Designing a three-helix minibinder against a bacterial protein-tyrosine-phosphatase

The target, a protein-tyrosine-phosphatase from Gammaproteobacteria: MQIQSVLCVCTGNICRSPLAEGLIQRDAPTMKVASAGIGAVVGGKMPVPAAAIAEREGLALDAHRGQQVTRPMLQSFELVLVMEAAQKDWLCTQFPESRGRIFLASHWTGGEDIIDPYRLSDDIFESAYAEIDKGVAQWLARLQPAGTGKHGTG
The starting minibinder, 69 residues long: NREEFEFLRKRLSPKEWEEYLKMQRKEIDKAFDEYLKKKAKEIGRPLTKKDLDKLADEFLEILLKKMNQ

Co-folded model of the target and the binder:
């Protein structure tokens, strides 16, 4: 049994979960990855601070548009990563059959919520990104063969 | 195991690969349900939300250990 598919979920699907998606796409390109929101800004682009981080970090997210999580979507991914405990609770209430596949992005790095940076300062966007990057790196280290840790320079 | 996984990934069409991943997801859900049933019997009371979260964390460790064998 192998995990080769990850759905990243936050609330709006414009700030946090797209960054997690982009990190997995960059650092584990054979992984099936997407992102969605539990109260998504459907069709919304990433806010400028999040898009600037994505560009700086080499995340291919120019075409990203917010989308709402659905049951068929949850059923298409082996692992679901959320940014907050409340998002896990919401998903487990709506889709209780999926509880065994839903975990915090920060599960390996303390299990704290990653704060929604929407409409907050650039420093809060950077802090949220750093927490997502650290959490995703620890997930990928555990999902991939030895020697495939953090992204390489190049 | 990983060798079987890579063999199937290389031979399946994109559509067949998507269907394979859906089956893997269903097997994870089934295995977790069986794990919950076993643990509920051992505990001897209905599982709370806190129990379910803890058991999901334990199940994750089991899955990850199997993936690296």
């Amino acid at each position: 049994m192998q995990i080769q598919s990850v759905l990243c979920v936050c609330t709006g699907n414009i700030c946090r979960s797209p960054l997690a998606e982009g990190l997995i796409q960059r650092d584990a390109p054979t992984m099936k990855v997407a992102s969605a929101g539990i109260g998504a800004v459907v069709g919304g682009k990433m806010p400028v601070p999040a898009a600037a981080i994505a560009e700086r970090e080499g995340l291919a997210l120019d075409a990203h548009r917010g989308q709402q999580v659905t049951r068929p979507m949850l059923q298409s991914f082996e692992l679901v990563l959320v940014m907050e405990a409340a998002q896990k609770d919401w998903l487990c209430t709506q889709f209780p059959e999926s509880r065994g596949r839903i975990f915090l992005a920060s599960h390996w790095t303390g299990g704290e919520d990653i704060i929604d940076p929407y409409r907050l300062s650039d420093d809060i966007f950077e802090s949220a990104y750093a927490e997502i990057d650290k959490g995703v790196a620890q997930w990928l280290a555990r999902l991939q063969p030895a020697g495939t840790g953090k992204h390489g320079t190049g | 195991n990983r060798e079987e996984f890579e063999f199937l990934r290389k031979r399946l069409s994109p559509k067949e690969w998507e269907e394979y991943l859906k089956m893997q997801r269903k097997e994870i859900d089934k295995a977790f349900d069986e794990y919950l049933k076993k643990k509920a019997k051992e505990i001897g009371r209905p599982l709370t939300k806190k129990d379910l979260d803890k058991l999901a964390d334990e199940f994750l460790e089991i899955l990850l250990k199997k993936m690296n064998q």

Protein-tyrosine-phosphatases remove phosphate groups from tyrosines in proteins. The structures and outcomes discussed here are all computed; none has been measured in an experiment.

The target's site is mixed. At one edge lies its first strand and the residues before it, Met1 to Ser5, with Lys32 close by. In the middle are Gln75 to Glu78 and the stretch Arg99 to Arg101. At the other edge, Phe103, His107, Trp108 and Trp139 form a greasy, aromatic patch, with Arg142 to Ala146 beyond. The binder is three helices. Helices 2 and 3 make most of the contacts, and helix 1 reaches the target's first residues. Each variant carries one substitution and is compared with the incumbent, the best design so far.

1. The first substitution is L60Y, on helix 3. Leu60 sits among the target's Phe103, His107, Trp108 and Trp139. Predicted binding is strongly reduced, and the incumbent stays. The model finds no reliable placement for Tyr60. Probably the larger, partly polar ring is a poor replacement for a compact leucine here.

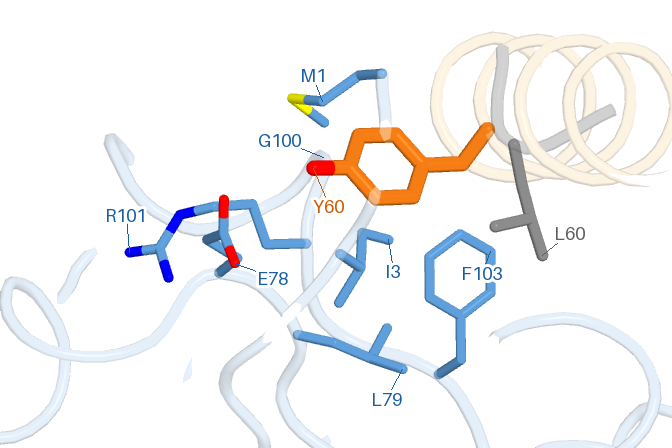
Close-up of L60Y, with the old side chain in gray, the new one in orange and target residues including Met1, Gly100, Arg101 and Phe103 in blue. These views use one predicted model apiece and draw its polar contacts as dashes; the description keeps to bonds found in a majority of the models.

2. Next is Q24W, on helix 2, where Gln24 rests against the target's Glu78. Predicted binding is essentially unchanged, so the incumbent stays. Trp24 touches Met1 and Gln2 as well as Glu78, and the binder's Arg25 gains a salt bridge with Glu78. The contacts don't explain why this extra reach brings no predicted benefit.

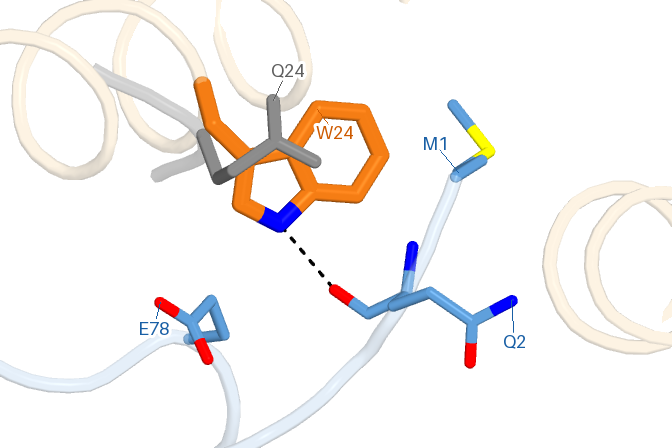
Close-up of Q24W, with the target's Met1, Gln2 and Glu78.

3. F32T is also on helix 2. Phe32 lies flat on the target's Arg99 and Gly100. The variant underperforms the incumbent in silico and is set aside. Thr32 only grazes Gly100 and loses Arg99 altogether. The likely reason is size: threonine is too small to replace the surface that the aromatic ring covers.

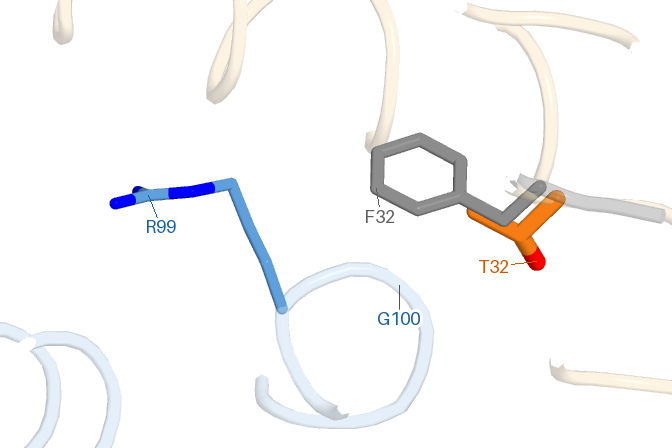
Close-up of F32T, with the target's Arg99 and Gly100.

4. E18K reverses a charge on helix 2, where Glu18 forms a salt bridge with the target's Lys32. The variant scores level with the incumbent, which stays. Lys18 finds no lasting partner on the target, while the binder's Arg25 gains a salt bridge with Glu78. That new pairing may offset the lost one.

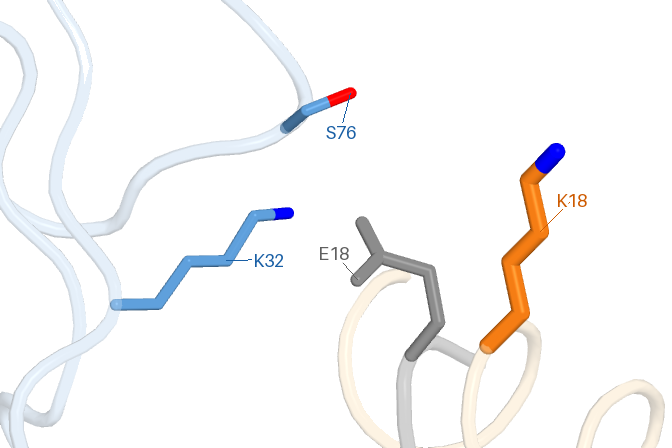
Close-up of E18K, with the target's Lys32 and Ser76.

5. N68Y sits near the end of helix 3, where Asn68 makes only a glancing contact with the target's Arg142. The predicted effect is neutral, and the incumbent stays. Tyr68 hydrogen-bonds to the backbone of Arg142 and Gln144 and lies against Pro145. Elsewhere, the binder's Glu18 loses its salt bridge with Lys32, which may cancel the gain.

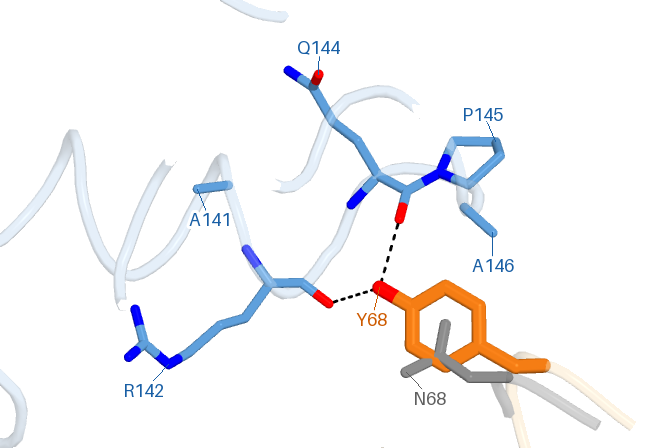
Close-up of N68Y, with target residues Ala141, Arg142, Gln144, Pro145 and Ala146.

6. F59L is on helix 3, and Phe59 just brushes the target's Gly100. Predicted binding is about the same, and the incumbent stays. Leu59 has no steady contact with the target. Around it, Arg25 gains a salt bridge with Glu78, Glu18 loses Lys32, and Leu60 loses His107. With so little contact to begin with, a small direct effect is plausible.

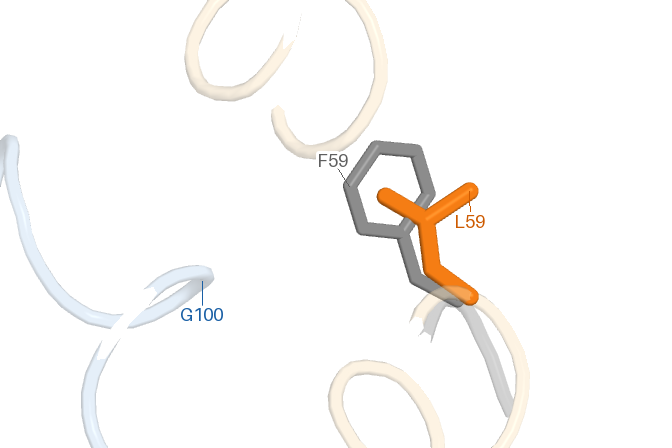
Close-up of F59L, with the target's Gly100.

7. D29R puts a positive charge on helix 2 in place of Asp29, which forms a salt bridge with the target's Arg101. Predicted binding is much weaker, and the incumbent stays. Arg29 now sits close to Arg101, and the binder's Ile28 loses its contact with that residue. Repulsion between two positive charges is the likely cause.

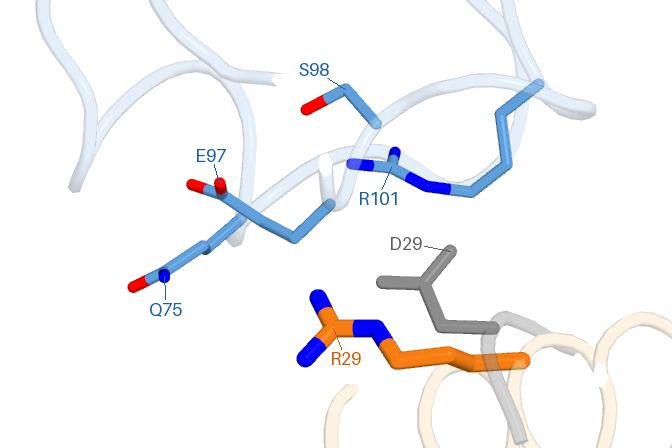
Close-up of D29R, with the target's Gln75, Glu97, Ser98 and Arg101.

8. L64Y is on helix 3, one turn after Leu60. Leu64 touches the target's Trp108 and Arg142. The variant scores below the incumbent and is not kept. Tyr64 holds on to Arg142 but loses Trp108, and Ile28 and Met67 each lose a contact. New contacts from Gln24 to Met1 and Gln2 don't make up for this. Tyrosine's extra bulk may be what displaces the side chain from Trp108.

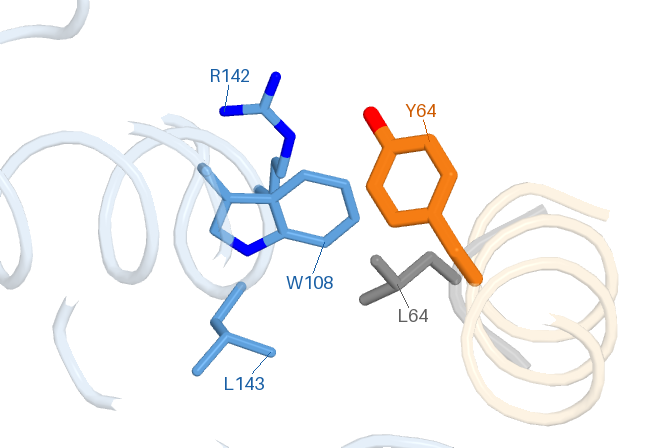
Close-up of L64Y, with the target's Trp108, Arg142 and Leu143.

9. R2Y takes us to the start of helix 1, where the binder's Arg2 has only faint contact with the target's Gln2 and Gln144. Predicted binding is improved, and this variant becomes the new incumbent. Tyr2 lies against Pro145 and Thr148, and Gln24 gains hydrogen bonds to Glu78 and to the backbone of Gln2. An aromatic ring probably suits the proline better than a flexible, charged chain does.

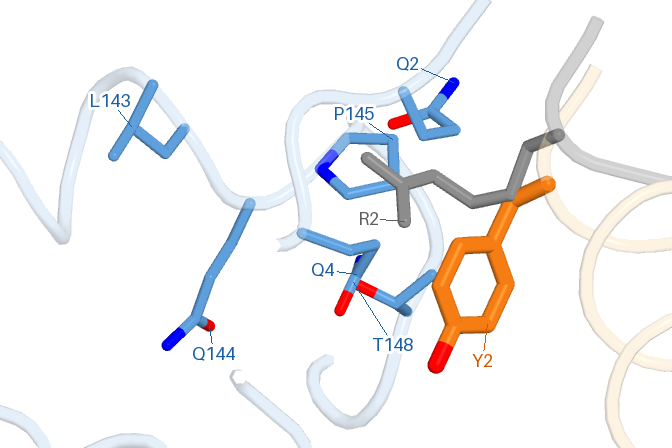
Close-up of R2Y, with target residues including Gln2, Gln144, Pro145 and Thr148.

10. I28K, now on the R2Y background, changes a helix 2 residue that touches the target's Met1, Glu78 and Arg101. The predicted effect is strongly negative, and the incumbent stays. Lys28 gains a salt bridge with Glu78 and a hydrogen bond to the backbone of Gln2, but its contacts with Met1 and Arg101 are gone. Tyr2 and Gln24 also lose contacts. A charged chain may simply be a poor substitute for a greasy one beside Met1.

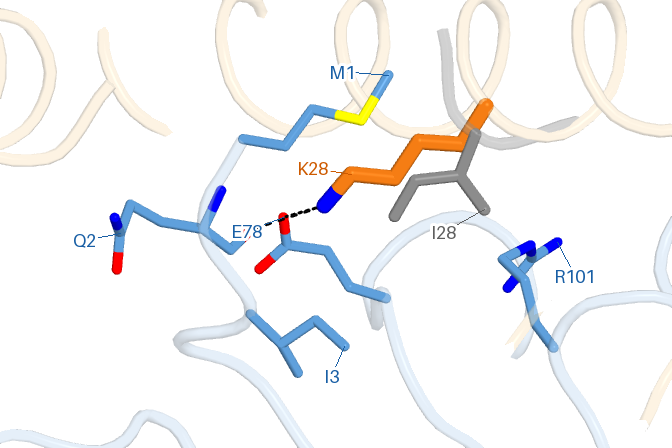
Close-up of I28K, with the target's Met1, Gln2, Ile3, Glu78 and Arg101.

11. I28N tries a neutral, polar side chain at the same place, again replacing contacts with Met1, Glu78 and Arg101. This time predicted binding is roughly unchanged, and the incumbent stays. Asn28 keeps only Met1. Arg25 picks up Ser76 and a salt bridge with Glu78, while Tyr2 loses Pro145 and Glu18 loses its salt bridge with Lys32. These gains and losses may balance.

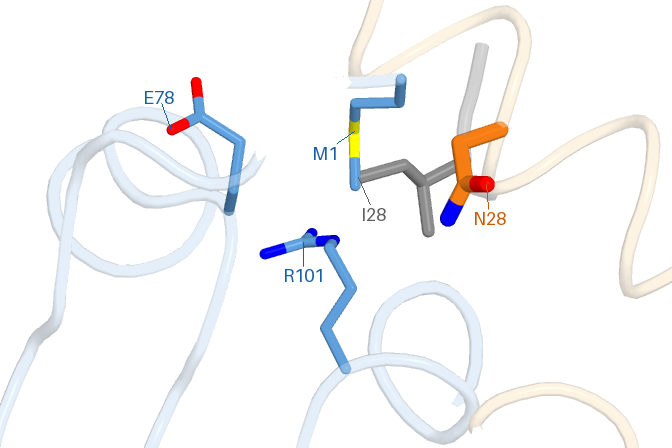
Close-up of I28N, with the target's Met1, Glu78 and Arg101.

12. F5Q is on helix 1, where Phe5 lies against the target's Gln2 and Gln4. The variant outperforms the incumbent in silico and replaces it, so the design now carries R2Y and F5Q. Gln5 hydrogen-bonds to the backbone of Gln2 and still touches that residue, and Gln24 gains contact with Met1. A polar side chain probably fits these polar neighbors better than a greasy ring does.

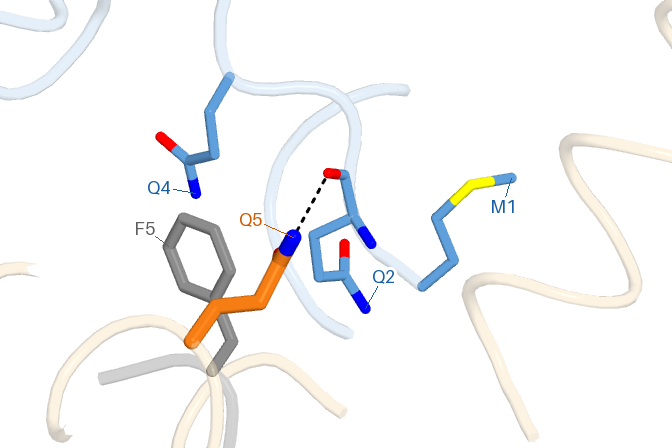
Close-up of F5Q, with the target's Met1, Gln2 and Gln4.

13. F59L comes back, this time on the newer background, with Phe59 still just brushing Gly100. Now predicted binding is far weaker, and the incumbent stays. Leu59 again has no steady contact. Further away, Tyr2 loses Pro145, Arg9 loses Thr30 and Trp17 loses Gln4. All three belong to the binder's first two helices, so the effect may be indirect, though the contacts alone don't prove it.

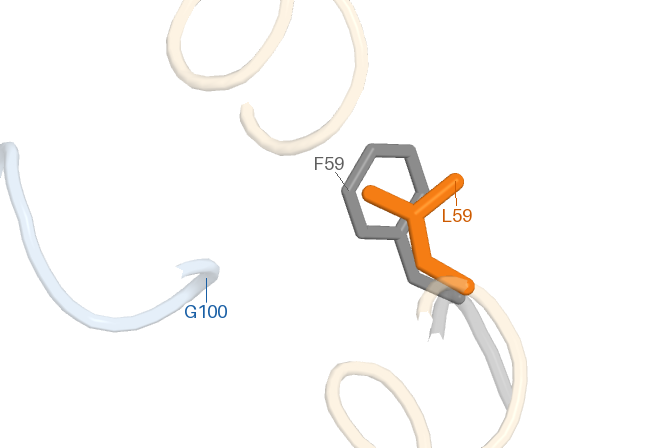
Close-up of F59L on the later background, with the target's Gly100.

14. D57L, on helix 3, replaces an aspartate that touches the target's His107. The variant scores below the incumbent, which stays. Leu57 reaches both Phe103 and His107, yet Leu60 loses His107 and Gln24 loses Met1. Perhaps the new leucine competes with Leu60 for the same surface.

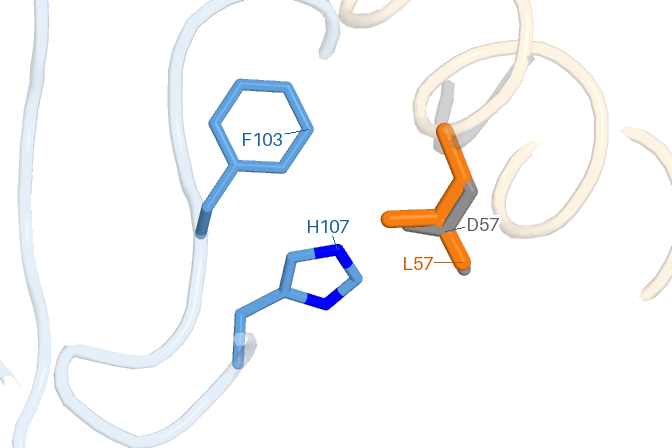
Close-up of D57L, with the target's Phe103 and His107.

15. L64V trims the helix 3 leucine that, in this incumbent, touches Trp108. Predicted binding holds steady, and the incumbent stays. Val64 keeps Trp108 and also meets Arg142. A smaller greasy side chain seems able to do the same job.

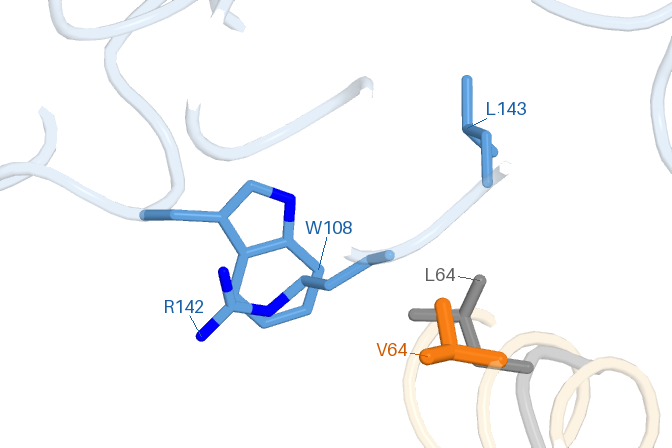
Close-up of L64V, with the target's Trp108, Arg142 and Leu143.

16. D29E lengthens the helix 2 acid that pairs with the target's Arg101. The two designs score about alike, so the incumbent stays. Glu29 keeps the salt bridge and also touches Glu97. Keeping the negative charge probably matters more than the exact length of the chain.

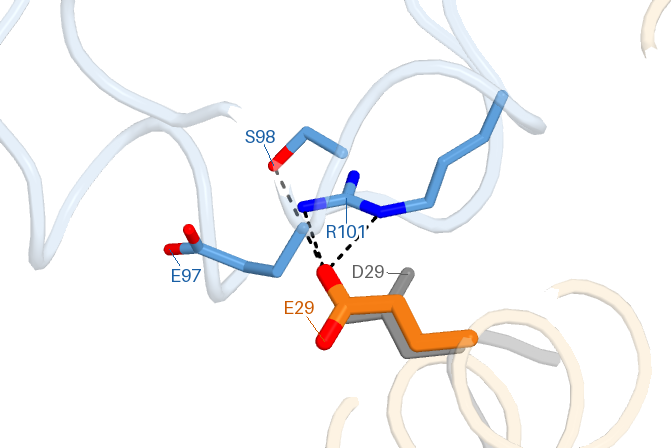
Close-up of D29E, with the target's Glu97, Ser98 and Arg101.

17. N68S shortens the residue near the end of helix 3, where Asn68 has slight contact with the target's Gln144 and Ala146. Predicted binding does not move appreciably, and the incumbent stays. Ser68 makes no steady contact, and little was there to lose.

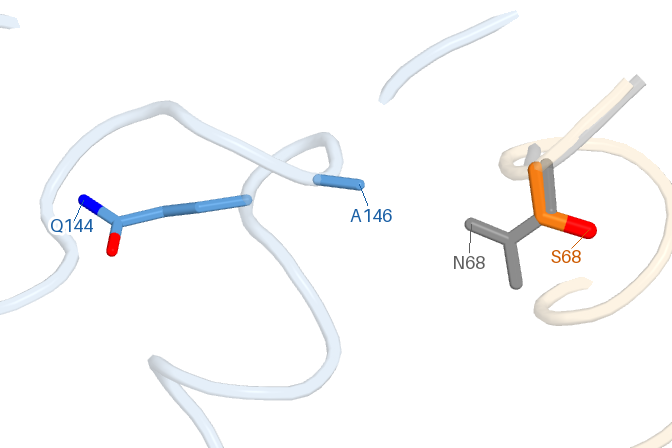
Close-up of N68S, with the target's Gln144 and Ala146.

18. I28T returns to helix 2 and the isoleucine that touches Met1, Glu78 and Arg101. Predicted binding is sharply reduced, and the incumbent stays. Thr28 keeps only Met1, just as Asn28 did. Arg25 gains Ser76 and a salt bridge with Glu78, while Arg9, Trp17 and Leu21 lose contacts. The direct contacts don't explain why threonine fares so much worse than asparagine, which was tried on an earlier background.

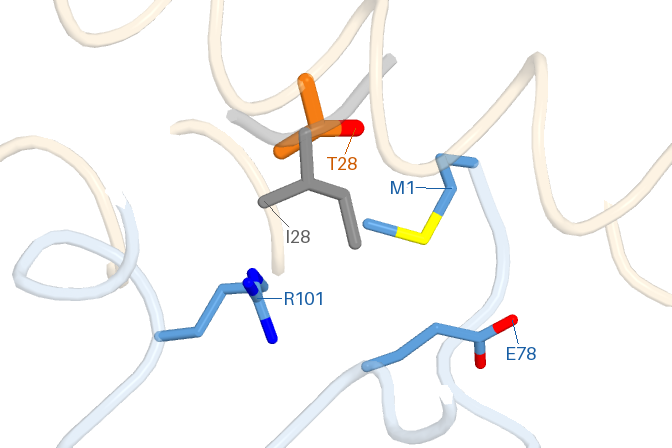
Close-up of I28T, with the target's Met1, Glu78 and Arg101.

19. Y2S removes the helix 1 tyrosine, which touches the target's Gln2 and Pro145. The variant is predicted to bind less well, and the incumbent stays. Ser2 only skims Gln2 and loses Pro145. The missing aromatic surface is the likely reason.

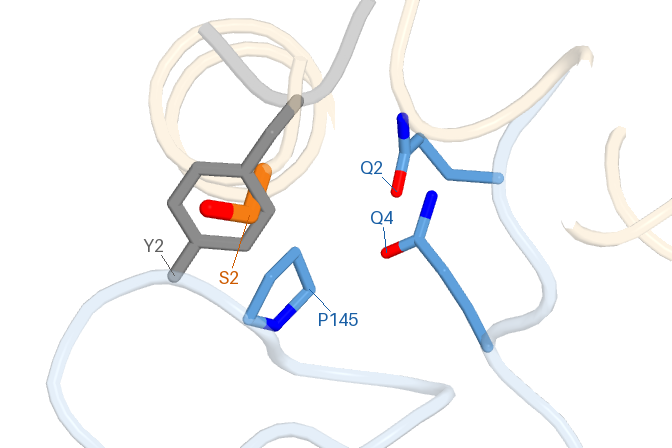
Close-up of Y2S, with the target's Gln2, Gln4 and Pro145.

The best design is therefore the start plus R2Y and F5Q, and it is predicted to bind far better than the start.

The final minibinder: NYEEQEFLRKRLSPKEWEEYLKMQRKEIDKAFDEYLKKKAKEIGRPLTKKDLDKLADEFLEILLKKMNQ

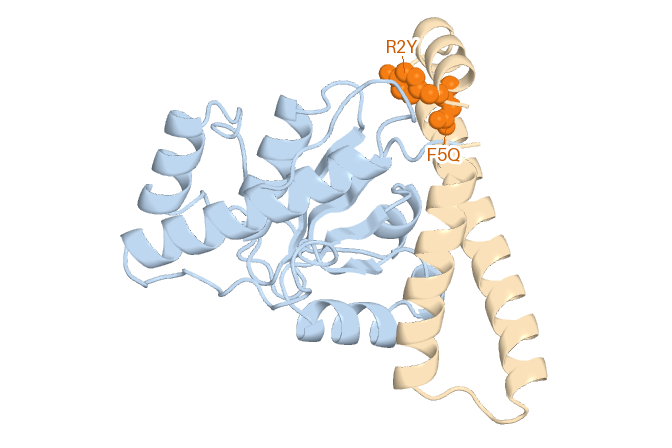
The whole final complex, with the target in pale blue, the binder in pale orange and the side chains that differ from the start as orange spheres.

So what does this target want, as far as the predictions go? At its aromatic patch, they favor compact, greasy side chains on helix 3. Leucine is preferred to tyrosine at 60, and leucine or valine to tyrosine at 64. Next door, aspartate is preferred to leucine at 57, so adding more grease there is best avoided.

Across the target's arginines, they favor a negative charge at binder position 29, where aspartate and glutamate do equally well and arginine does badly. Position 32 favors a broad aromatic ring over Arg99 and Gly100. Isoleucine is the safest choice at 28: lysine and threonine are heavily penalized, though asparagine was tolerated on one background.

At the target's first residues and Pro145, they favor tyrosine at binder position 2 and a polar glutamine at 5. Positions 18, 24 and 68 look forgiving in the substitutions tried. Position 59 needs care, because the same change was neutral on one background and costly on another. Above all, avoid placing a positive charge against Arg101, and don't assume that more contacts mean stronger predicted binding.